The target is an ArsR/SmtB family transcription factor from Actinomycetes.

Target sequence: MSDSNRLHLLLLLAEGSRSVRELTELSGMSQTLVSHHLTPLREQGLVTVTPRGRSNVYALCCEALAGPVRLLATLAALTPEGADACCADRSA

Starting minibinder sequence: QKASKSDLKGFSFLLKKMAGSEKKARKFLKAAGFSDSEAEKYSKLANGDSEADEKKFIKALEKVSAKSIVNGFMAIIQ

Modelled complex:
Amino acid sequence: MSDSNRLHLLLLLAEGSRSVRELTELSGMSQTLVSHHLTPLREQGLVTVTPRGRSNVYALCCEALAGPVRLLATLAALTPEGADACCADRSA
Amino acid sequence: QKASKSDLKGFSFLLKKMAGSEKKARKFLKAAGFSDSEAEKYSKLANGDSEADEKKFIKALEKVSAKSIVNGFMAIIQ
Repeated sequence: MSDSNRLHLLLLLAEGSRSVRELTELSGMSQTLVSHHLTPLREQGLVTVTPRGRSNVYALCCEALAGPVRLLATLAALTPEGADACCADRSA
Repeated sequence: QKASKSDLKGFSFLLKKMAGSEKKARKFLKAAGFSDSEAEKYSKLANGDSEADEKKFIKALEKVSAKSIVNGFMAIIQ
């Protein structure tokens, strides 16, 4: 059981930049919940937002954060497979 | 269970991004299993700009397991 939806979103962003819709699809969270968690992450400077057409794309602020975020997520029982197949109907 | 020095440097950087204050750094350290006096002492180093402070902080993190460090992050990310 994950202790933090915010960490899950950070992990997804460590794997690549994502729109809110993509984060919703990948995480299984509602769009409202995803947006709720992205707000403090952006305010803290952990993520940046860049326009892409009509969508906003989120990314980790700094390339150097990807490794630590991935390691933290792995140790907290969030795994790369979780980003692909966790929680919902998907099996590993 | 020991995090490597490279991993600890990464965690120190992540902590600086997540914890912009001594108060949050102290919360991290207490959750990671440091005593109250250690948490007070090391929280003053966590957001420091000097290389010497960073090295001391990483040295402190070497005292605890990787799981303890995760507990610290989980306490402050929410």

All structures and all changes in binding described here are computed predictions, and none has been checked by experiment.

The first mutant combines the binder replacements D7E, L14F, V70Q and F73L, and it underperforms the starting design by a wide margin in silico. Originally, D7 and L14 in helix 1 rest on target L71 and on target L65 and P68, respectively. In helix 5, V70 meets target L72, L75 and A76, and F73 meets target L72. The mutant cannot be placed reliably, so its contacts are unknown. Added bulk or polarity against these nonpolar residues may be responsible.

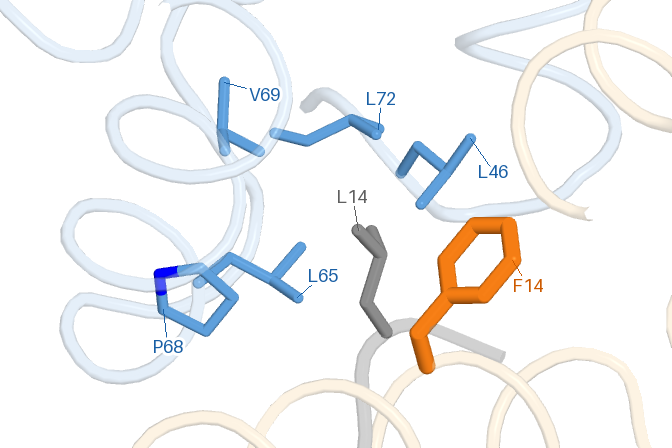
L14F laid onto the earlier design's pose near target L65, P68 and L72, with the old side chain gray, the new one orange and target residues blue. Each close-up shows one of several predicted models, with close polar atoms joined by dashes; some don't hold up in repeat predictions, and the text doesn't count them.

M18F with M74K is predicted to destabilize the complex severely. In the starting design, M18 at the end of helix 1 touches target L46, while M74 in helix 5 lies across target D3, S4 and L7. No dependable model of the new complex emerges. A rigid ring may fit poorly where methionine could bend, or lysine may bring a charge too close to the target leucine.

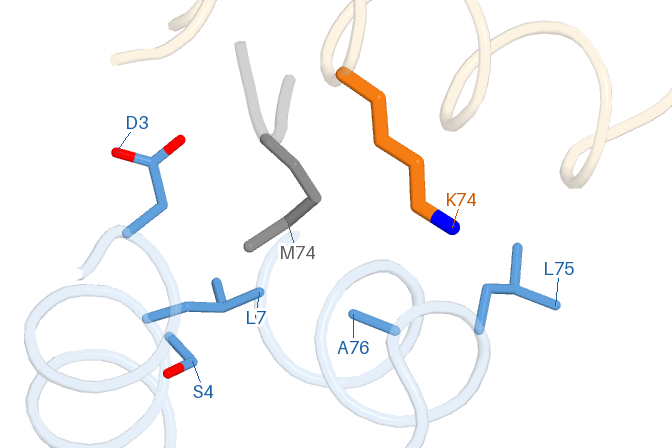
M74K with target D3, S4 and L7.

With F11M, F13I, F73L and I77N, predicted affinity decreases sharply. Binder F11 had covered target P68, L71, L72 and L75, and F13 had covered target C62, A64 and L65. F73 had touched target L72, and I77 had packed against target R6 and L7, with a hydrogen bond from its backbone to R6. The new binding mode is uncertain, but removing aromatic rings and adding an amide plausibly leaves too little nonpolar surface.

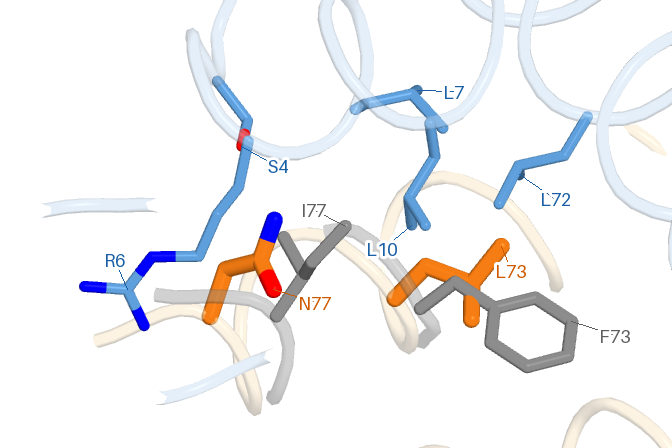
I77N and F73L laid onto the earlier design's pose near target R6, L7 and L72.

The mutant carrying F13I and K24E is expected to be a much weaker binder than the starting design, and its position on the target is unresolved. Binder K24, in helix 2, only grazes target Q44, whereas F13 lies against target C62, A64 and L65. Isoleucine is shorter and branches near the backbone, so it may cover that patch poorly. The charge reversal at position 24 could also contribute.

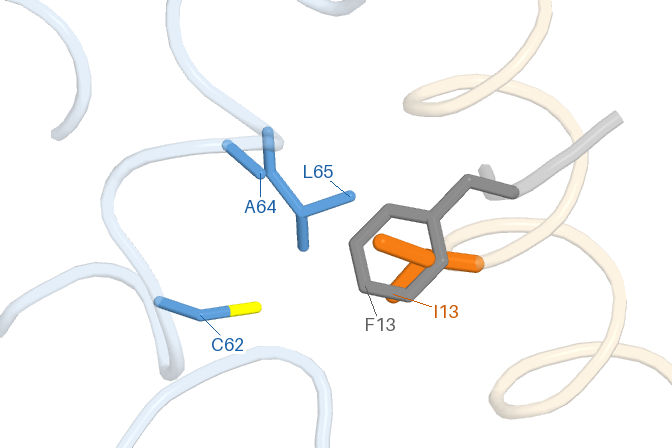
F13I with target C62, A64 and L65.

D7E, M18Q, K24T and A66D together give a large predicted loss. Before replacement, binder D7 and M18 contact target L71 and L46, while K24 and A66 only brush target Q44 and L75. The mutant has no trustworthy pose. Glutamine and aspartate would put polar groups beside target leucines, which offer no side-chain hydrogen bonds in return for the water displaced.

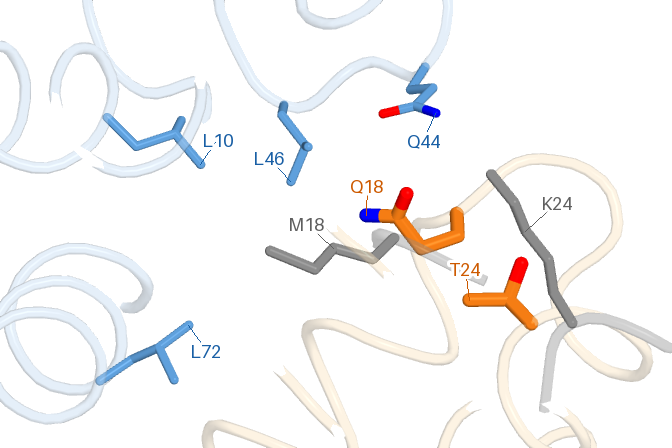
M18Q and K24T laid onto the earlier design's pose near target Q44 and L46.

A mutant with F11V, F73W, I77D and Q78N falls far short of the starting design in silico. Binder F11 and F73 had shared target L72, I77 had rested on target R6 and L7, and the terminal Q78 had made only glancing contact with target D3 and R6. Aspartate could in principle pair with the arginine, but no credible complex is obtained. Losing nonpolar contact at position 77 or redistributing bulk around target L72 may be the cost.

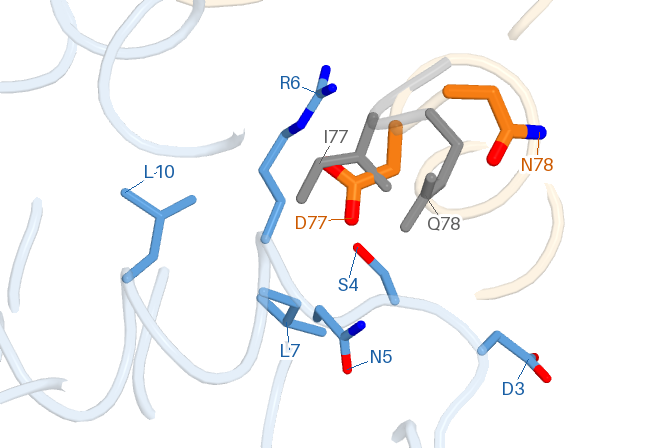
I77D and Q78N laid onto the earlier design's pose near target D3, R6 and L7.

Predicted affinity decreases steeply with L14V, K17R, M18R and Q78D. In the starting design, binder L14, K17 and M18 jointly cover target L46, L65 and P68, and Q78 sits loosely by target D3 and R6. The mutant's orientation is undetermined. Valine would shorten the reach of position 14, and arginine at position 18 would put a charge on a nonpolar patch, either of which might loosen helix 1.

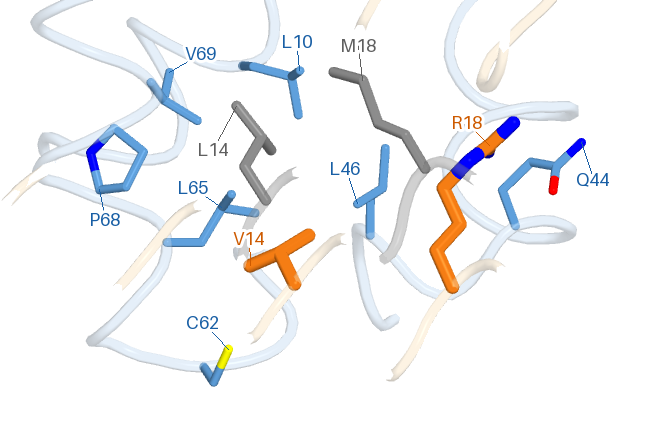
L14V and M18R with target L46, L65 and P68.

The pair G10E and I77L outperforms the starting design in silico. Binder G10, in helix 1, hardly reached target P68, whereas E10 packs against it. Glutamate supplies methylene groups for that contact and generally favors a helix more than glycine does. L77 keeps the backbone hydrogen bond to target R6 and the contact with target L7, although it no longer packs on R6. Either replacement could account for the gain, and both are carried forward in what becomes the best design so far.

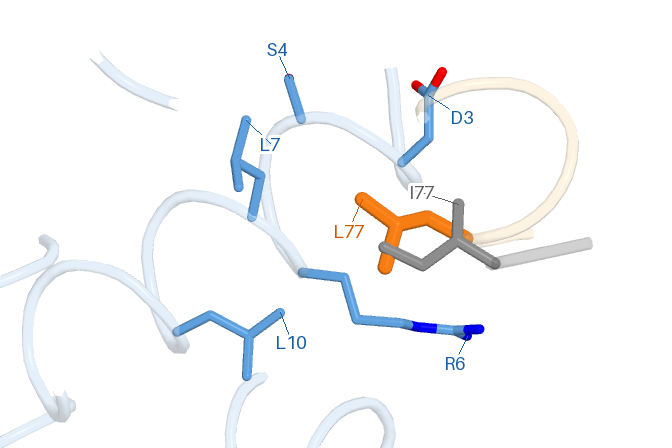
I77L with target R6 and L7.

F13R with K24R produces a large predicted loss relative to this new design. Binder F13 had packed on target A64 and L65, but R13 merely skims L65. Position 24 stays at the fringe of target Q44. Elsewhere, binder K17 picks up target C61, while M74 loses target L7. The lost packing at position 13 is a likely cause, since a charged, flexible side chain is a poor substitute for a ring on a nonpolar surface.

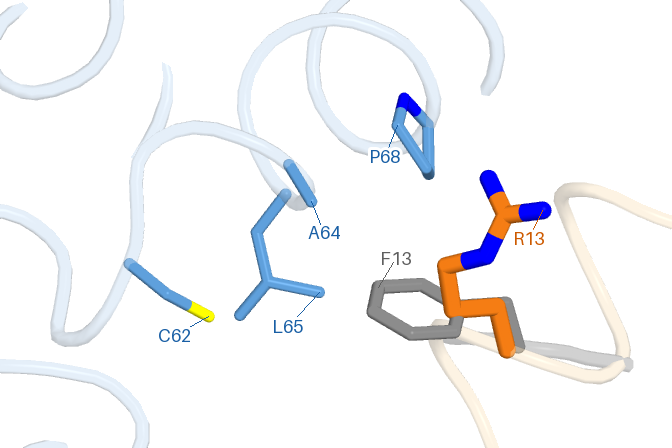
F13R with target A64 and L65.

K24S and V70N are predicted to destabilize the complex markedly. Binder V70 had fitted against target L72, L75 and A76, and N70 retains only L75. S24 gives up the faint contact with target Q44, and binder A66 settles onto target L75, evidently without compensating. Asparagine is close to valine in size, which suggests that its polarity is the problem, although the effect of K24S is not separated.

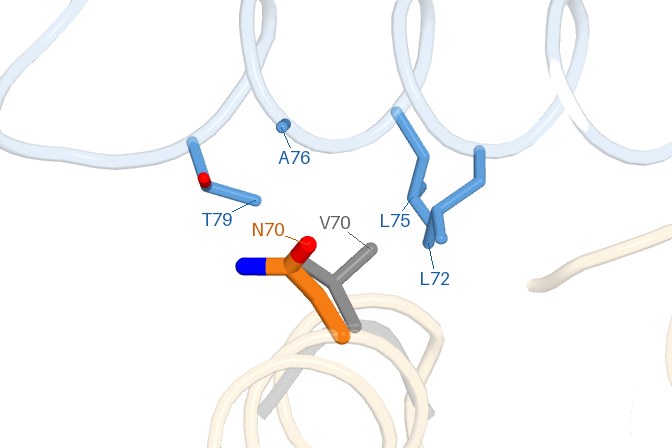
V70N with target L72, L75 and A76.

The mutant with D7L and F13N is expected to bind far more weakly than the best design so far. Binder D7 had touched target L71, and leucine would seem a good match for that neighbor. However, F13N puts a small amide in place of the ring on target A64 and L65, which may outweigh any benefit. With no reliable bound structure, the value of D7L alone remains unknown.

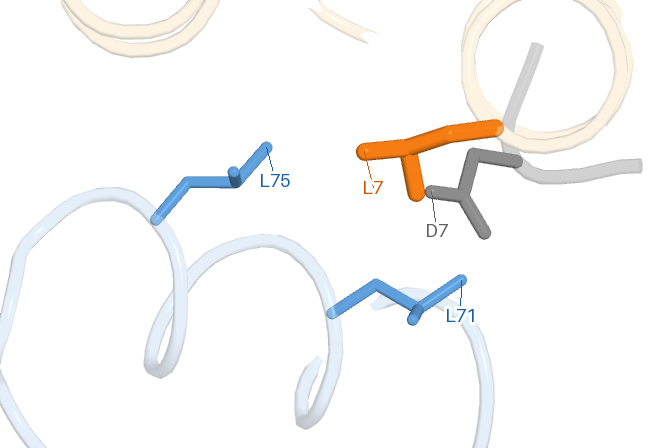
D7L with target L71 and L75.

Combining D7N, E10K, F13L and F73H lowers predicted affinity drastically. These binder positions had contacted target L71, P68, the A64 and L65 pair, and L72, respectively, and the new contacts cannot be assigned. Leucine offers a smaller surface than phenylalanine, and histidine a more polar ring. The first two replacements also make helix 1 more positive, so several explanations remain open.

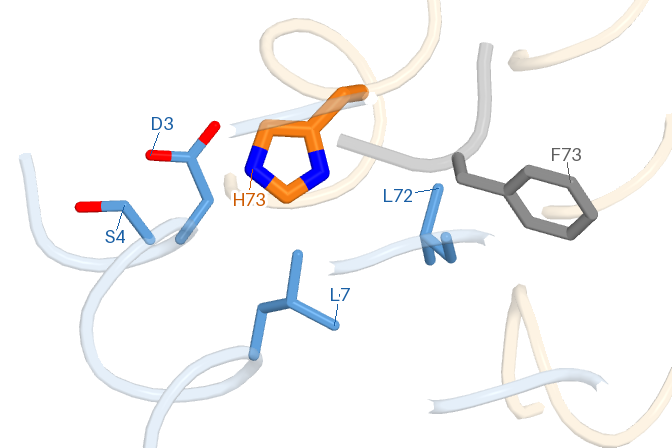
F73H laid onto the earlier design's pose near target L7 and L72.

K17I with M74K underperforms heavily in silico. Binder I17 keeps the lysine's contact with target L65 and adds target L46. By contrast, K74 touches only target D3, losing the contacts that methionine made with target S4 and L7. This points to M74K, which also appears in the earlier large loss with M18F. Proximity to an acidic residue apparently does not replace packing on the leucine, though neither mutant tests M74K alone.

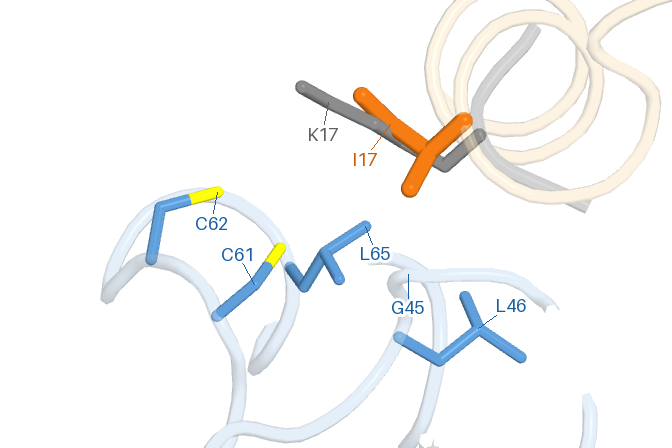
K17I with target L46 and L65.

A large predicted loss follows from F11I, L14A, K17I and M18I, all in helix 1. In the best design so far, binder F11 meets target L71, L72 and L75, L14 meets target L65, P68 and L72, and K17 and M18 meet target L65 and L46. The mutant finds no well-defined placement. Its new residues are all nonpolar, so shape may matter: alanine could leave a cavity, and isoleucines suit a helix less well than leucine or methionine.

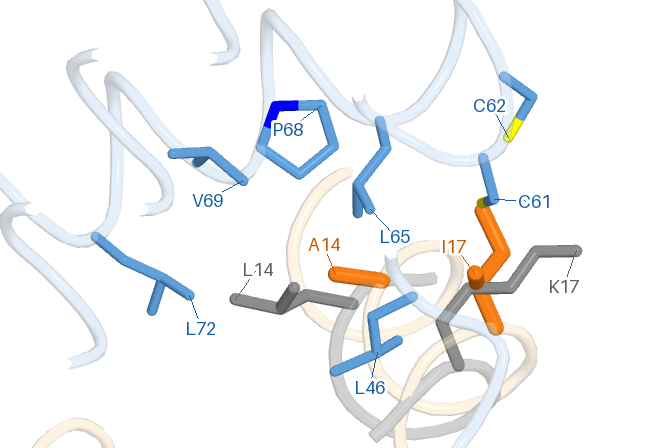
K17I and L14A with target L46, L65, P68 and L72.

L14F and F73L, now without the other replacements of the first mutant, are again expected to give a much weaker binder. Both binder positions had contacted target L72, with L14 also reaching target L65 and P68. The exchange preserves overall composition, yet the complex cannot be modelled with confidence. A ring may crowd position 14, or leucine may underfill position 73.

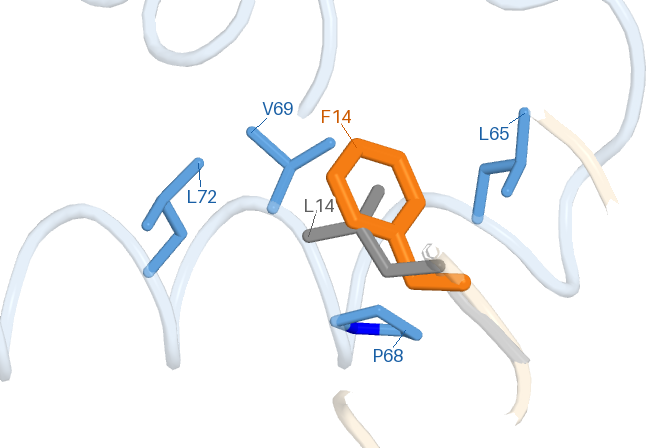
L14F with target L65, P68 and L72.

The set F11Y, L14V, K17R and K67V is predicted to destabilize the complex strongly, and no clear binding mode remains. Binder F11 and L14 had lain along the target helix from L65 to L75, K17 had touched target L65, and K67 had made no lasting contact. Tyrosine would add a hydroxyl among target leucines, while valine could withdraw position 14 from the surface. Neither effect is isolated.

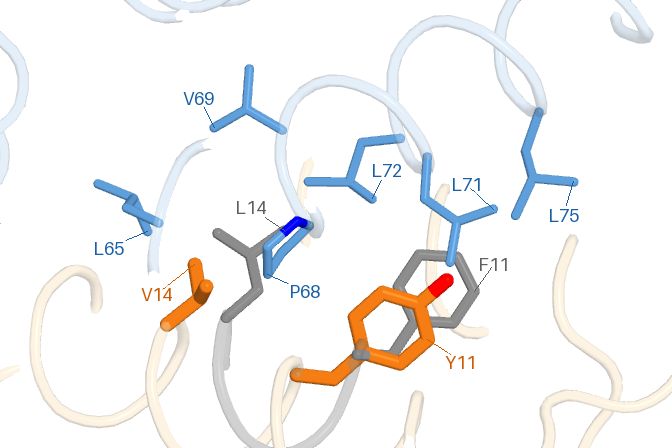
L14V and F11Y with target L65, P68, L71, L72 and L75.

Predicted affinity decreases greatly for E10Y, F13W, K67A and M74V. Binder E10 and F13 had occupied neighboring sites on target P68 and on target A64 and L65. M74 had reached target D3, S4 and L7, and K67 had no persistent partner. The resulting pose is too uncertain to interpret. Large rings a helical turn apart may crowd each other, and valine lacks methionine's reach.

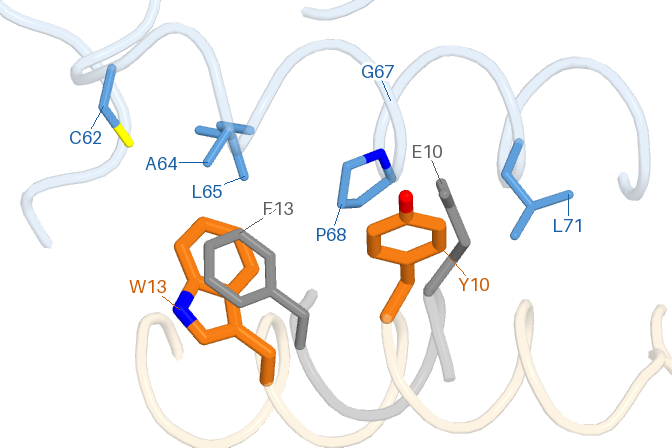
F13W and E10Y with target A64, L65 and P68.

F11W, K24E, A66S and V70I yield a mutant that performs far below the best design so far in silico. Binder F11 and V70 had both packed on target L72 and L75, while K24 and A66 had only skirted target Q44 and L75. No convincing arrangement is found for the mutant. Enlarging side chains that share the same target leucines could overfill the interface, although the peripheral replacements may also matter.

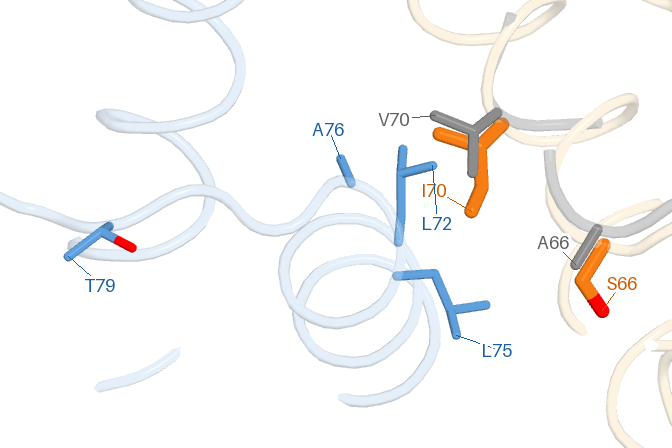
V70I and A66S with target L72, L75 and A76.

A3L, F11L, G20K and A66P together give a predicted gain. Binder L3, in the N-terminal loop, packs on target L75, where alanine had no stable contact. K20, in the loop after helix 1, forms a hydrogen bond to the backbone of target Q44 that glycine did not make. Binder L11 keeps target L71 but gives up L72 and L75, P66 still only grazes target L75, and V70 loses target L72. The new loop contacts may offset the reduced packing, but no single replacement can be credited. All four are retained.

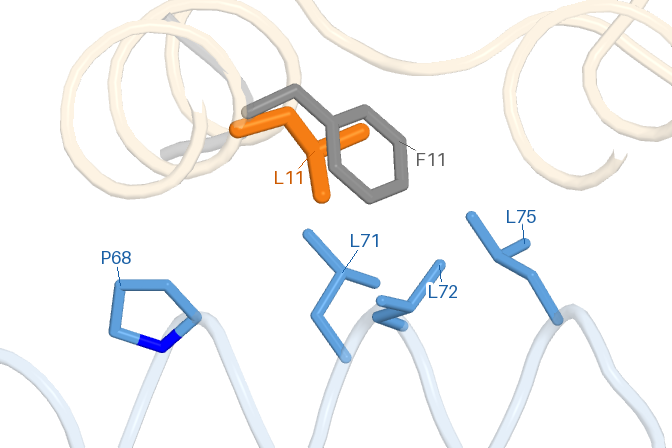
F11L with target L71, L72 and L75.

This mutant is the best design overall. It carries A3L, G10E, F11L, G20K, A66P and I77L, has a confidently modelled interface, and is expected to be a stronger binder than the starting design.

Final sequence: QKLSKSDLKELSFLLKKMAKSEKKARKFLKAAGFSDSEAEKYSKLANGDSEADEKKFIKALEKVSPKSIVNGFMAILQ

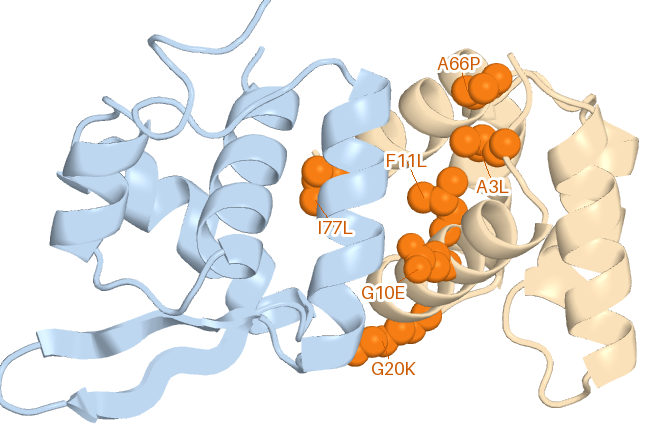
The whole final complex, with the target pale blue, the binder pale orange and side chains that differ from the start as orange spheres.

The predictions favor a largely nonpolar face, formed by binder helices 1 and 5, against target L7, L46 and the stretch from A64 to A76. They favor keeping phenylalanine at binder position 13 for target A64 and L65, leucine at 14 for target L65, P68 and L72, and methionine at 18 for target L46. In helix 5, they favor valine at 70 for target L75 and A76, phenylalanine at 73 for target L72, and long nonpolar side chains, M74 and L77, for target L7. Position 11 accepts leucine as well as phenylalanine, at least alongside L3 on target L75.

Around this core, binder D7, E10 and K17 lie against target L71, P68 and L65, and hydrogen bonds join binder K20 to the backbone of target Q44 and the backbone of binder residues 77 and 78 to target R6. The predictions argue against polar or charged side chains at binder positions 13, 70 and 74, where such residues shed modelled contacts, and more tentatively against resizing positions 13, 14 and 73. Because every mutant combines replacements, these preferences are inferred rather than established position by position.